# Fitting a minibinder to a helix and a strand of a tRNA methyltransferase

How can a small protein cover a surface that mixes oily side chains, charged groups and exposed backbone? Each calls for different chemistry, and any polar group taken out of water needs a new partner. This is the problem posed by a helix and a neighbouring strand on our target, tRNA(Phe) 7-((3-amino-3-carboxypropyl)-4-demethylwyosine(37)-N(4))-methyltransferase from Candidatus Altarchaeota.

Target sequence: MDSRFLQQKENSMRKLERAKKNEEVDLEILSLLDFINSLPDFYTTSSCSGRICLLHDVGSKRDNNWLGKWHRRVEFDEVIMALEEIPDNGLIWFKYEPAILHIVARELDGAAEILRIARNSGFKRAGIMALKEGRNMVEICSTERIDTPLVRDGIFLVDREYIRYLIELANKQFEKGRRRLKRLENALLNELS

Starting minibinder, 63 residues: GLFDNMENAAGKSYDLTFAELREFVRVLNEWLREHNRRKGTDLRYHRQVYLLPSGRYLLIVRQ

A model of the two together, with the target as the first chain:
């Protein structure tokens, strides 16, 4: 049982190192991931620091594609540029996707501790999503999300000023999410070191 | 009591102290292991735990 936890931790850390070398990990979350993985009774799996994106949705995951995807604040002009040559079919969604972090604890007590710390740091949707000996997985995410259609079949459903407002709202939520992640990192350092 | 009848845990939710949660998870994991060994099956329960404002835990069990 303990050997399974250690093997899964090794596998996940190997994947993380590969992702770091490929520049597939958000810089702002790296210190948090490294700290958690330094703890003998914990490791991380999937993570994202949050993103703002434009999704072309044709009703099939296979055929869907991103017109824009940013793990940062966005400017009005770059979003409008991404919308200059839009397809004549399907939906284009403006999306803000909040940060999500998965932490696996060896013991249920550790998972419950992570859950409490996450909720106290402002992650109200946090929960333990897997319960198995040696694998108690906490999902940490927040509720802020934007999923708004902008275009249907090549026709804008909203005007440019509404898009400007969505961008301002998304950037505000993105920055708030970054601050919440930093609060979580500080709380984990204080409680677990 | 709370820990009786683990075969009917699927589809239920429980409002627990942490001590009760810990013991429930321990008993359920052991029951699943023994059930699967005895029957030659791979029964699995999906479980989710949330922290309530009261400081208690909501355990949700699904098959």
């Amino acid at each position: 049982m303990d050997s399974r936890f250690l093997q899964q931790k090794e596998n996940s850390m190997r994947k993380l190192e590969r992702a770091k070398k490929n520049e597939e990990v958000d810089l702002e979350i790296l210190s948090l991931l490294d700290f958690i993985n330094s703890l003998p009774d914990f490791y991380t799996t999937s993570s994202c620091s949050g993103r703002i994106c434009l999704l072309h949705d044709v009703g099939s995951k296979r055929d869907n594609n991103w017109l824009g995807k940013w793990h940062r604040r966005v400017e009005f002009d770059e979003v409008i540029m991404a919308l200059e040559e839009i397809p004549d079919n399907g939906l284009i969604w403006f999306k803000y996707e909040p940060a999500i972090l998965h932490i696996v604890a060896r013991e249920l007590d550790g998972a419950a501790e992570i859950l409490r710390i996450a909720r106290n740091s402002g992650f109200k949707r946090a929960g333990i999503m897997a319960l198995k000996e040696g694998r108690n997985m906490v999902e940490i995410c927040s509720t802020e999300r934007i999923d708004t259609p902008l275009v249907r079949d090549g026709i804008f459903l909203v005007d440019r000023e509404y898009i400007r407002y969505l961008i301002e709202l998304a950037n505000k939520q993105f920055e708030k999410g970054r601050r919440r992640l930093k609060r979580l990192e500080n709380a984990l350092l204080n409680e677990l070191s | 009591g709370l820990f009786d009848n683990m075969e009917n845990a699927a589809g239920k939710s429980y409002d627990l102290t942490f001590a009760e949660l810990r013991e429930f998870v321990r008993v359920l994991n052991e029951w699943l292991r023994e059930h699967n060994r005895r029957k030659g099956t791979d029964l699995r329960y999906h479980r989710q735990v949330y922290l309530l404002p009261s400081g208690r835990y909501l355990l949700i069990v699904r098959q």

The structures and effects described here are all computed, and no experiment has confirmed them.

At the start, the binder's first helix lies against target Leu108, Asp109, Ala112 and Leu131 and reaches Glu133. Its second strand runs along the target strand from Gly127 to Leu131, with binder Leu51 meeting the target helix. Each variant carries one or more substitutions in the parent, the best binder design so far.

## 1. What does Arg33→Lys do?

Predicted binding is about the same. Arg33, on the binder's first helix, forms a salt bridge with target Glu133, whereas the shorter lysine keeps the charge but only grazes that residue. The bridge therefore seems to contribute little, and the starting design remains the parent.

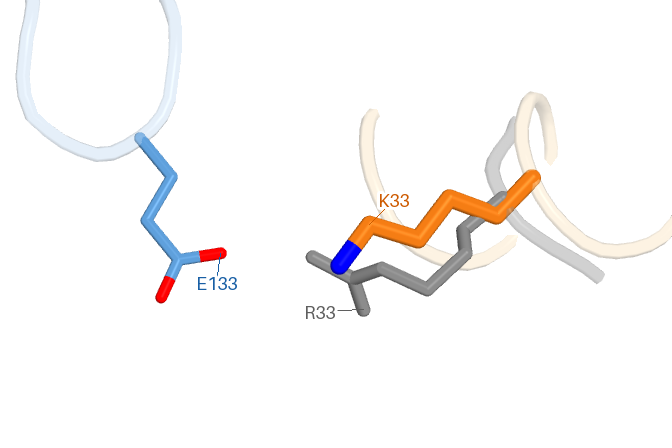
Arg33→Lys beside target Glu133, with the old side chain in gray, the new one in orange and the target in blue. The close-ups each come from a single predicted structure, whose polar contacts are dashed; the text follows the consensus of the predictions, so the two can differ.

## 2. How does Arg47→Phe fare?

The modelled interaction hardly changes, so arginine stays. In the binder's second strand, Arg47 rests on target Leu131 and donates a hydrogen bond to its backbone. Phenylalanine gives up the bond but keeps the packing, which suggests that nonpolar contact is enough here.

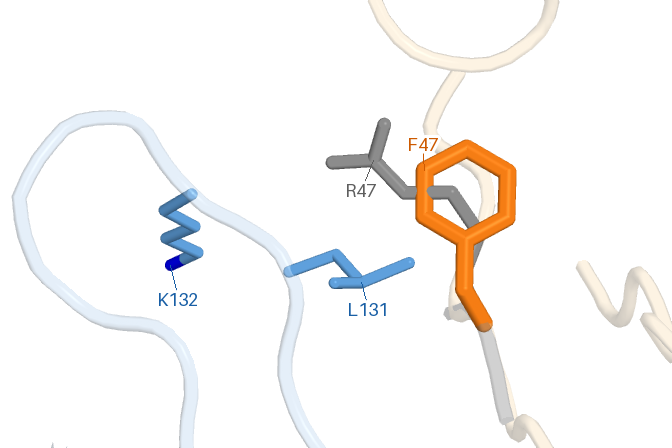
Arg47→Phe with target Leu131 and Lys132.

## 3. What follows from Asn5→Asp?

Expected affinity is essentially unchanged, and the parent is kept. This binder loop position has no lasting contact with the target as either an amide or an acid, so the new charge probably has little to act on.

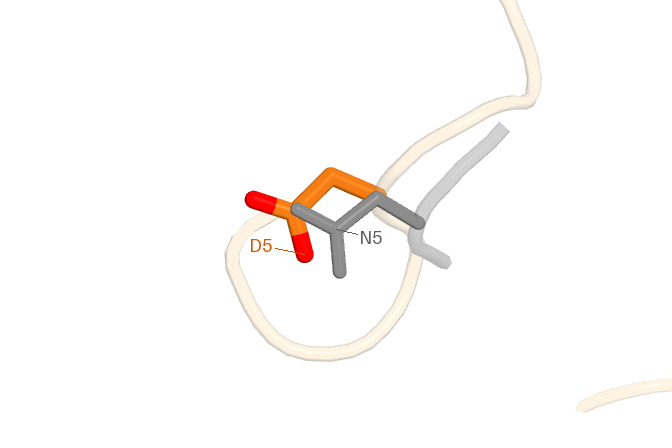
Asn5→Asp, with no target residue near enough to draw.

## 4. What is the effect of Tyr57→Phe?

The variant is predicted to bind about as well as the parent and is not adopted. Tyr57, in the binder's third strand, brushes target Ala112 and Leu115. Without its hydroxyl, the ring settles onto Ala112, while binder Arg22 loses its packing against target Leu108. The hydroxyl appears dispensable.

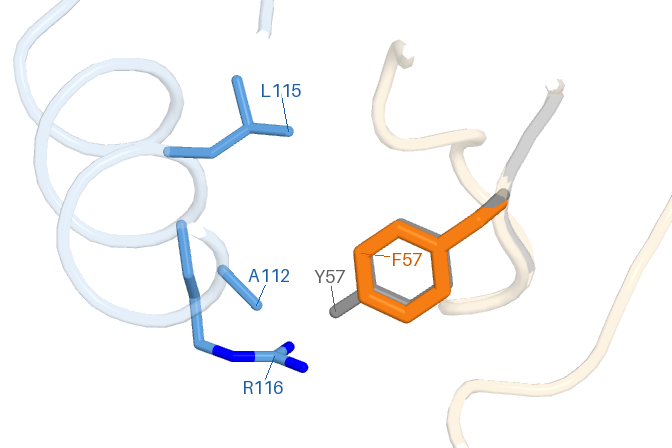
Tyr57→Phe with target Ala112, Leu115 and Arg116.

## 5. What happens with Phe18→Leu + Leu21→Arg?

Predicted binding is far weaker, and the pair is dropped. In the parent's first helix, Phe18 covers target Leu108, Asp109 and Ala112, and Leu21 also leans on Leu108. The variant cannot be placed reliably on the target, so its contacts are unknown. Shrinking the aromatic side chain and putting a charge beside a leucine could each spoil this patch, but their effects cannot be separated here.

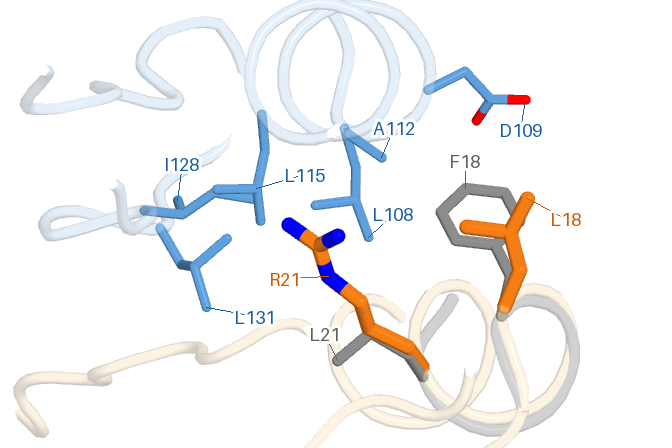
Phe18→Leu + Leu21→Arg laid onto the parent's pose, with target Leu108, Asp109, Ala112, Leu115, Ile128 and Leu131.

## 6. How does Val49→Gln compare with the parent?

It is expected to reduce affinity sharply, so valine stays. Val49, in the binder's second strand, pairs with target Ile128 through a backbone hydrogen bond and also packs against it. With glutamine, no dependable arrangement of the complex emerges. A plausible reading is that a longer, polar side chain suits this oily spot poorly and lacks valine's preference for strands.

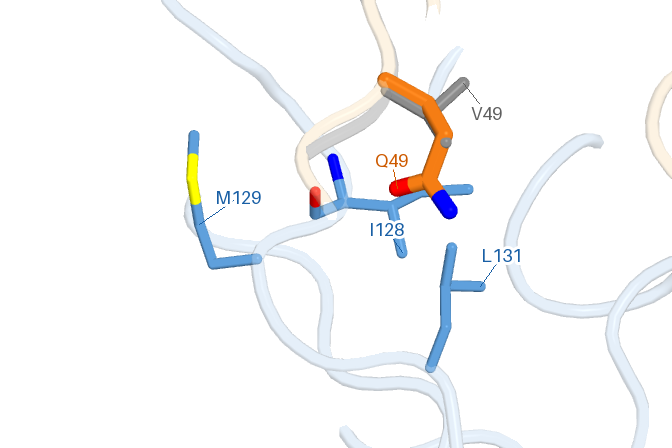
Val49→Gln superimposed on the parent's pose, with target Ile128, Met129 and Leu131.

## 7. What does Gln48→His do?

The modelled interaction gets stronger, and this variant becomes the parent. Both side chains lie against target Met129 from the binder's second strand, and elsewhere binder Arg22 stops packing against target Leu108. A flat histidine ring may suit methionine better than a flexible amide does, though the contacts alone do not explain the gain.

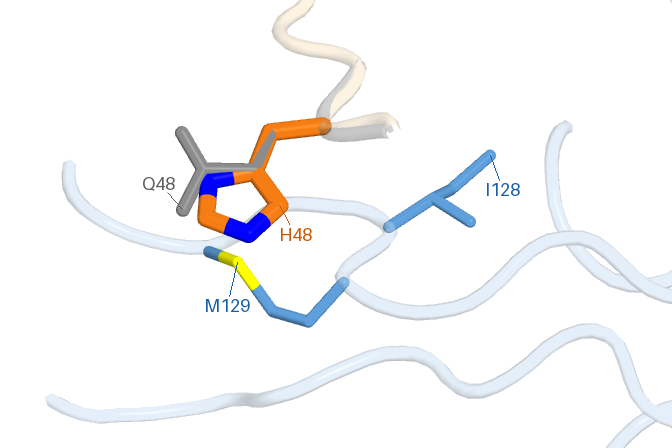
Gln48→His with target Ile128 and Met129.

## 8. What comes of Val49→Ala + Tyr57→Lys?

The variant is predicted to bind much more weakly and is set aside. In the parent, Val49 holds target Ile128, and Tyr57 lightly contacts target Ala112 and Leu115. The variant has no trustworthy placement to compare. Alanine may leave a gap, and lysine brings a charge toward nonpolar residues, so either or both could be responsible.

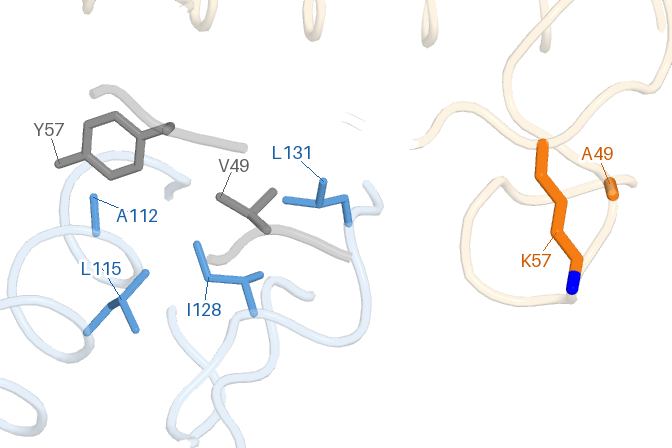
Val49→Ala + Tyr57→Lys laid onto the parent's pose, with target Ala112, Leu115, Ile128 and Leu131.

## 9. How does Arg47→Met fare?

Predicted binding stays about level, and the parent stands. Methionine keeps arginine's packing against target Leu131 but loses the hydrogen bond to its backbone. Meanwhile, binder Asn29 gains a hydrogen bond to that backbone, binder Val49 meets Leu131, and binder Arg22 returns to target Leu108. These contacts may offset the loss, or the original bond may simply matter little, as phenylalanine also suggests.

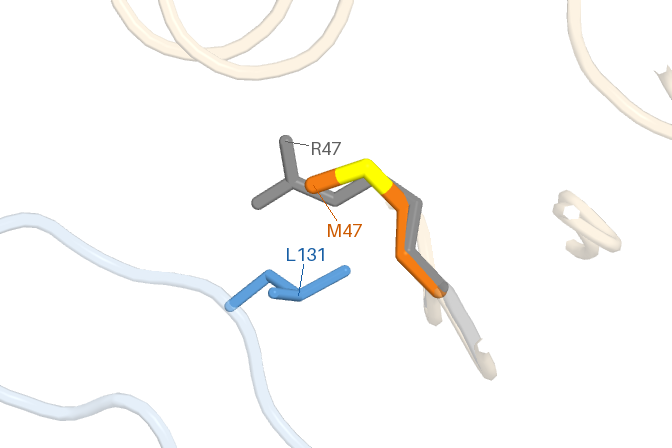
Arg47→Met with target Leu131.

## 10. What happens with Leu28→Phe + His35→Arg?

Together they are expected to enhance affinity, and both pass into the new parent. The two positions lie in the binder's first helix, and neither engages the target consistently before or after, so contacts offer no explanation. An effect on the binder's own fold is possible, but neither substitution can be credited alone.

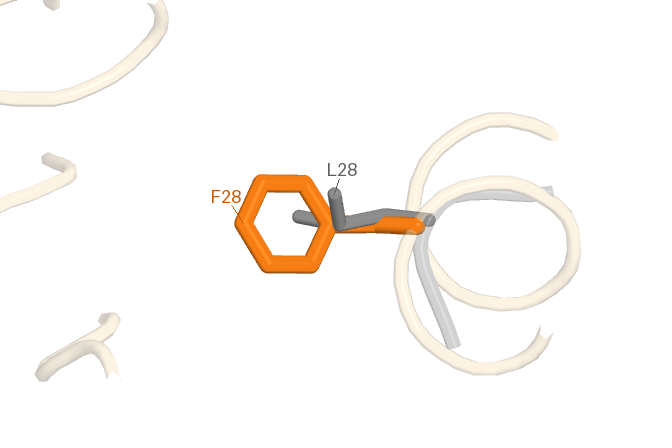
Leu28→Phe, with no target residue close enough to show.

## 11. What is the effect of Leu58→Arg?

Predicted binding is stronger, and the substitution is carried forward. Neither leucine nor arginine makes a stable target contact from this position in the binder's third strand. Next door, however, binder Tyr57 now packs against target Leu115. The benefit may therefore be indirect, arising from how the strand presents that ring.

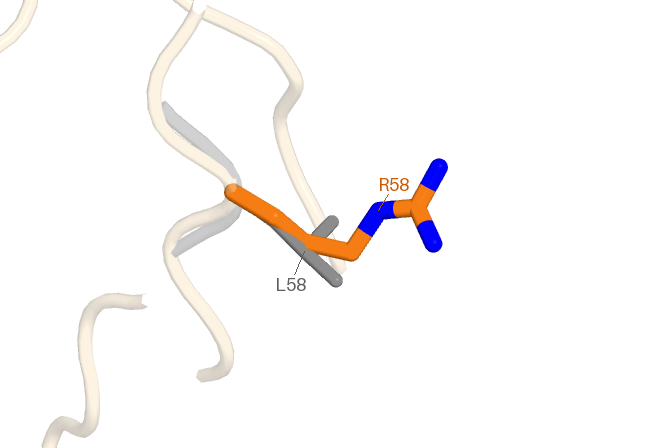
Leu58→Arg, with no target residue within drawing range.

## 12. What does Ser13→Glu do?

It is expected neither to help nor to hurt appreciably, and serine is retained. Neither residue holds a contact with the target from this spot in the binder's first strand, which probably explains why extra length and charge are tolerated.

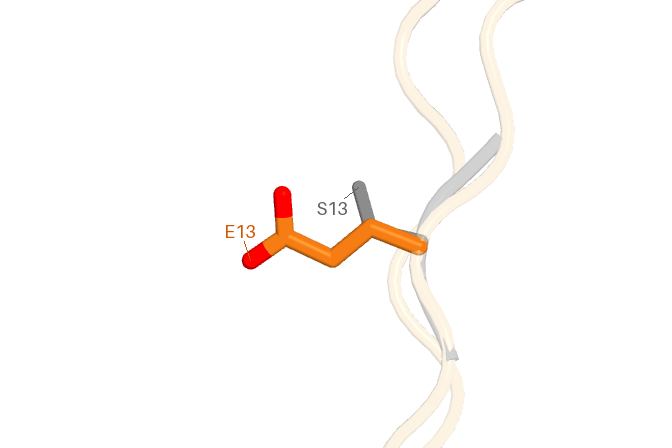
Ser13→Glu, with no target residue near enough to appear.

## 13. How does Val49→Leu compare with the parent?

The modelled interaction gets much weaker, and the variant is discarded. Leucine preserves both the backbone hydrogen bond and the packing with target Ile128, yet binder Val25 loses its hold on target Leu131. The larger side chain may nudge the surfaces apart. Alongside the glutamine result, and less directly the pair containing alanine, this suggests that position 49 needs valine's size and branching as well as its nonpolar character.

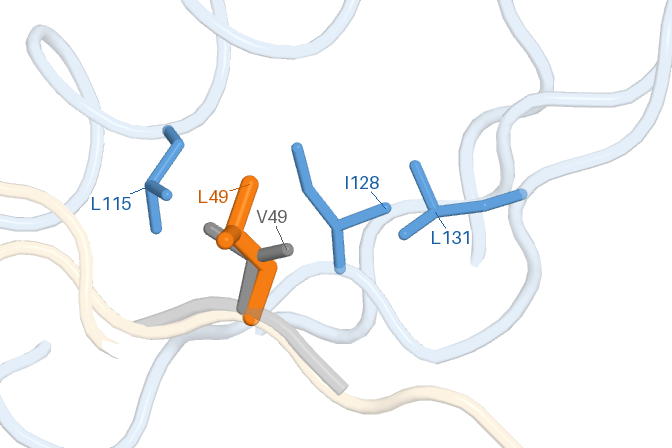
Val49→Leu with target Leu115, Ile128 and Leu131.

## 14. What follows from Tyr57→Lys?

This substitution is expected to hurt binding severely, so tyrosine stays. In the current parent, the ring rests on target Ala112 and Leu115, while the lysine variant finds no convincing position on the target. Since phenylalanine is tolerated in an earlier parent, the likely problem is the exchange of a broad ring for a flexible, charged chain. Lysine could also account for the loss in variant 8, leaving alanine's own effect at position 49 unresolved.

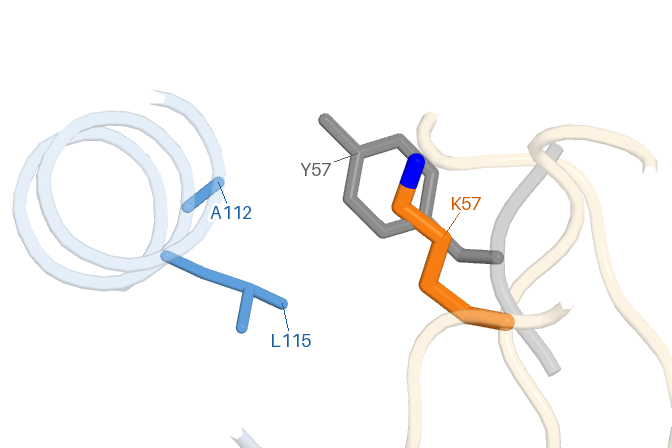
Tyr57→Lys with target Ala112 and Leu115.

## 15. What comes of Val27→Ala?

Predicted affinity scarcely moves, and the parent is unchanged. Although it belongs to the binder's first helix, position 27 has no persistent target contact with either side chain. Trimming it apparently removes nothing the interface uses.

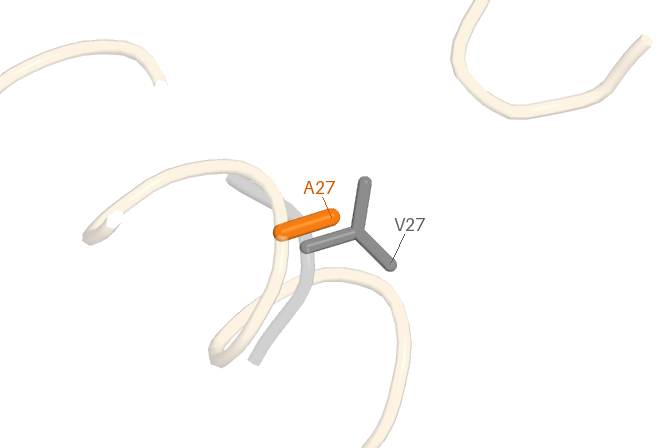
Val27→Ala, with no target residue close enough to draw.

## 16. What happens with Phe18→Ile + Pro53→Tyr?

The variant is predicted to bind more weakly, and neither substitution is kept. Where binder Phe18 lies across target Leu108, Asp109 and Ala112, isoleucine only skims the last two. In a binder loop, Pro53 has no regular target contact, and tyrosine just reaches target Arg119. Lost packing at position 18 is a reasonable suspect, but removing proline could also loosen the loop.

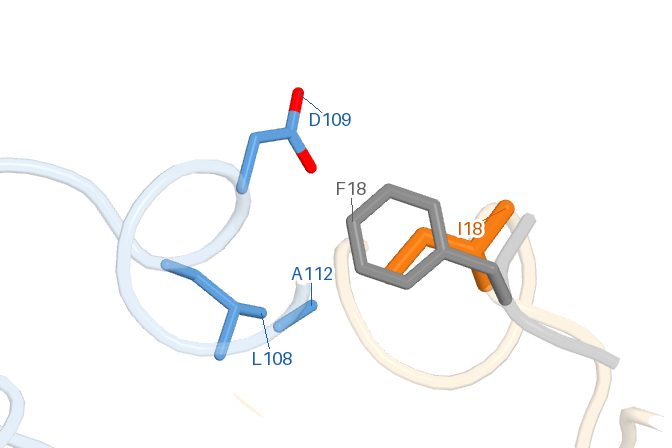
Phe18→Ile with target Leu108, Asp109 and Ala112.

## 17. How does Lys39→Arg fare?

The modelled interaction is much the same, so lysine remains. This exchange in the binder's first helix preserves the positive charge, and neither side chain settles against the target, which presumably leaves the interface undisturbed.

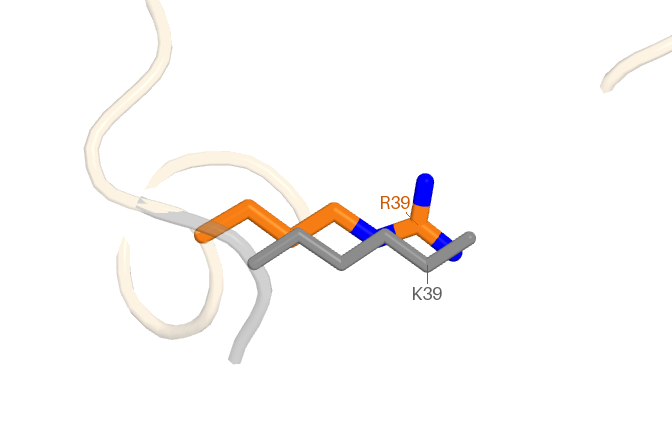
Lys39→Arg, with no target residue near enough to show.

## 18. What is the effect of Leu21→Lys?

It is expected to reduce affinity greatly, and the parent is retained. Binder Leu21 sits against target Leu108, whereas the lysine variant's placement is too uncertain to assign contacts. Burying a charge against leucine is costly, which is the probable cause. That reading also fits the arginine in variant 5, and here position 21 is changed alone.

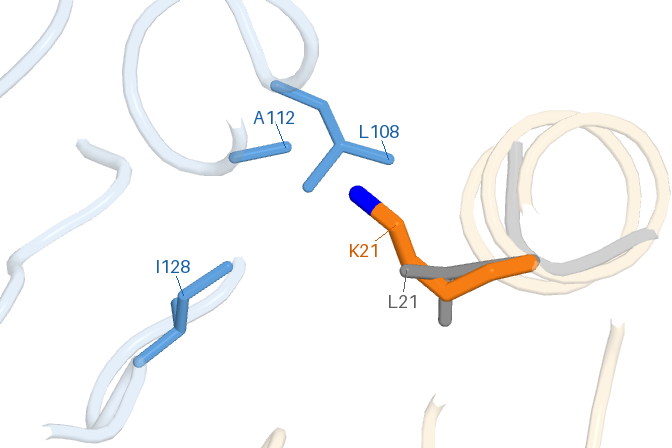
Leu21→Lys overlaid on the parent's pose, with target Leu108, Ala112 and Ile128.

## What does this target want from a binder?

The best design is variant 11, which carries Leu28→Phe + His35→Arg + Gln48→His + Leu58→Arg. It is predicted to bind far more tightly than the starting design, and its interface is modelled with confidence.

Final sequence: GLFDNMENAAGKSYDLTFAELREFVRVFNEWLRERNRRKGTDLRYHRHVYLLPSGRYRLIVRQ

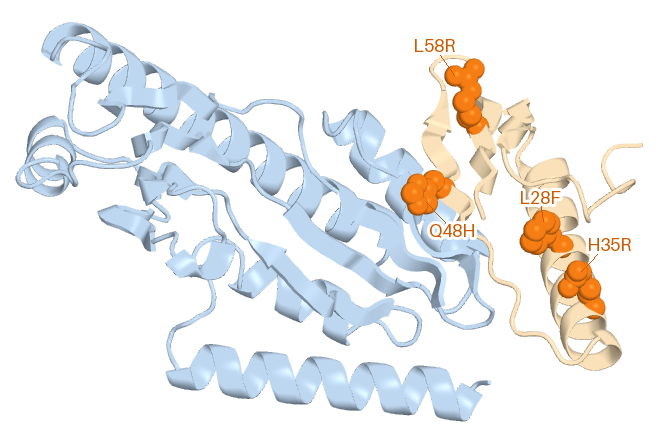
The whole final complex, with the target in pale blue, the binder in pale orange and the side chains that differ from the start as orange spheres.

The predictions favor closely fitted nonpolar side chains against the target helix. Binder Phe18 and Leu21 cover the area around target Leu108, and binder Val25 links it to target Leu131. The case for leucine at 21 rests on a single substitution, while the case for a ring at 18 comes only from pairs. At binder position 57, an aromatic ring suits target Ala112 and Leu115.

Along the target strand, the predictions favor backbone pairing with Ile128 through a compact valine at binder position 49, with histidine preferred to glutamine at 48, against target Met129. Binder position 47 accepts arginine, phenylalanine or methionine, all of which lie against target Leu131. Binder Tyr50 covers target Gly127 and Met129, binder Leu51 meets target Leu115, Arg116 and Arg119, and binder Arg22 forms a salt bridge with target Asp109, although no variant tests these three or Val25.

The changes to avoid, according to the predictions, are a positive charge at binder position 21 or 57 and a longer side chain at 49, even a nonpolar one. The salt bridge to target Glu133 appears optional and is absent from the final interface. Positions without direct contact still deserve attention: most substitutions there make little difference, but binder Arg58 and the pair of Phe28 and Arg35 are expected to enhance affinity.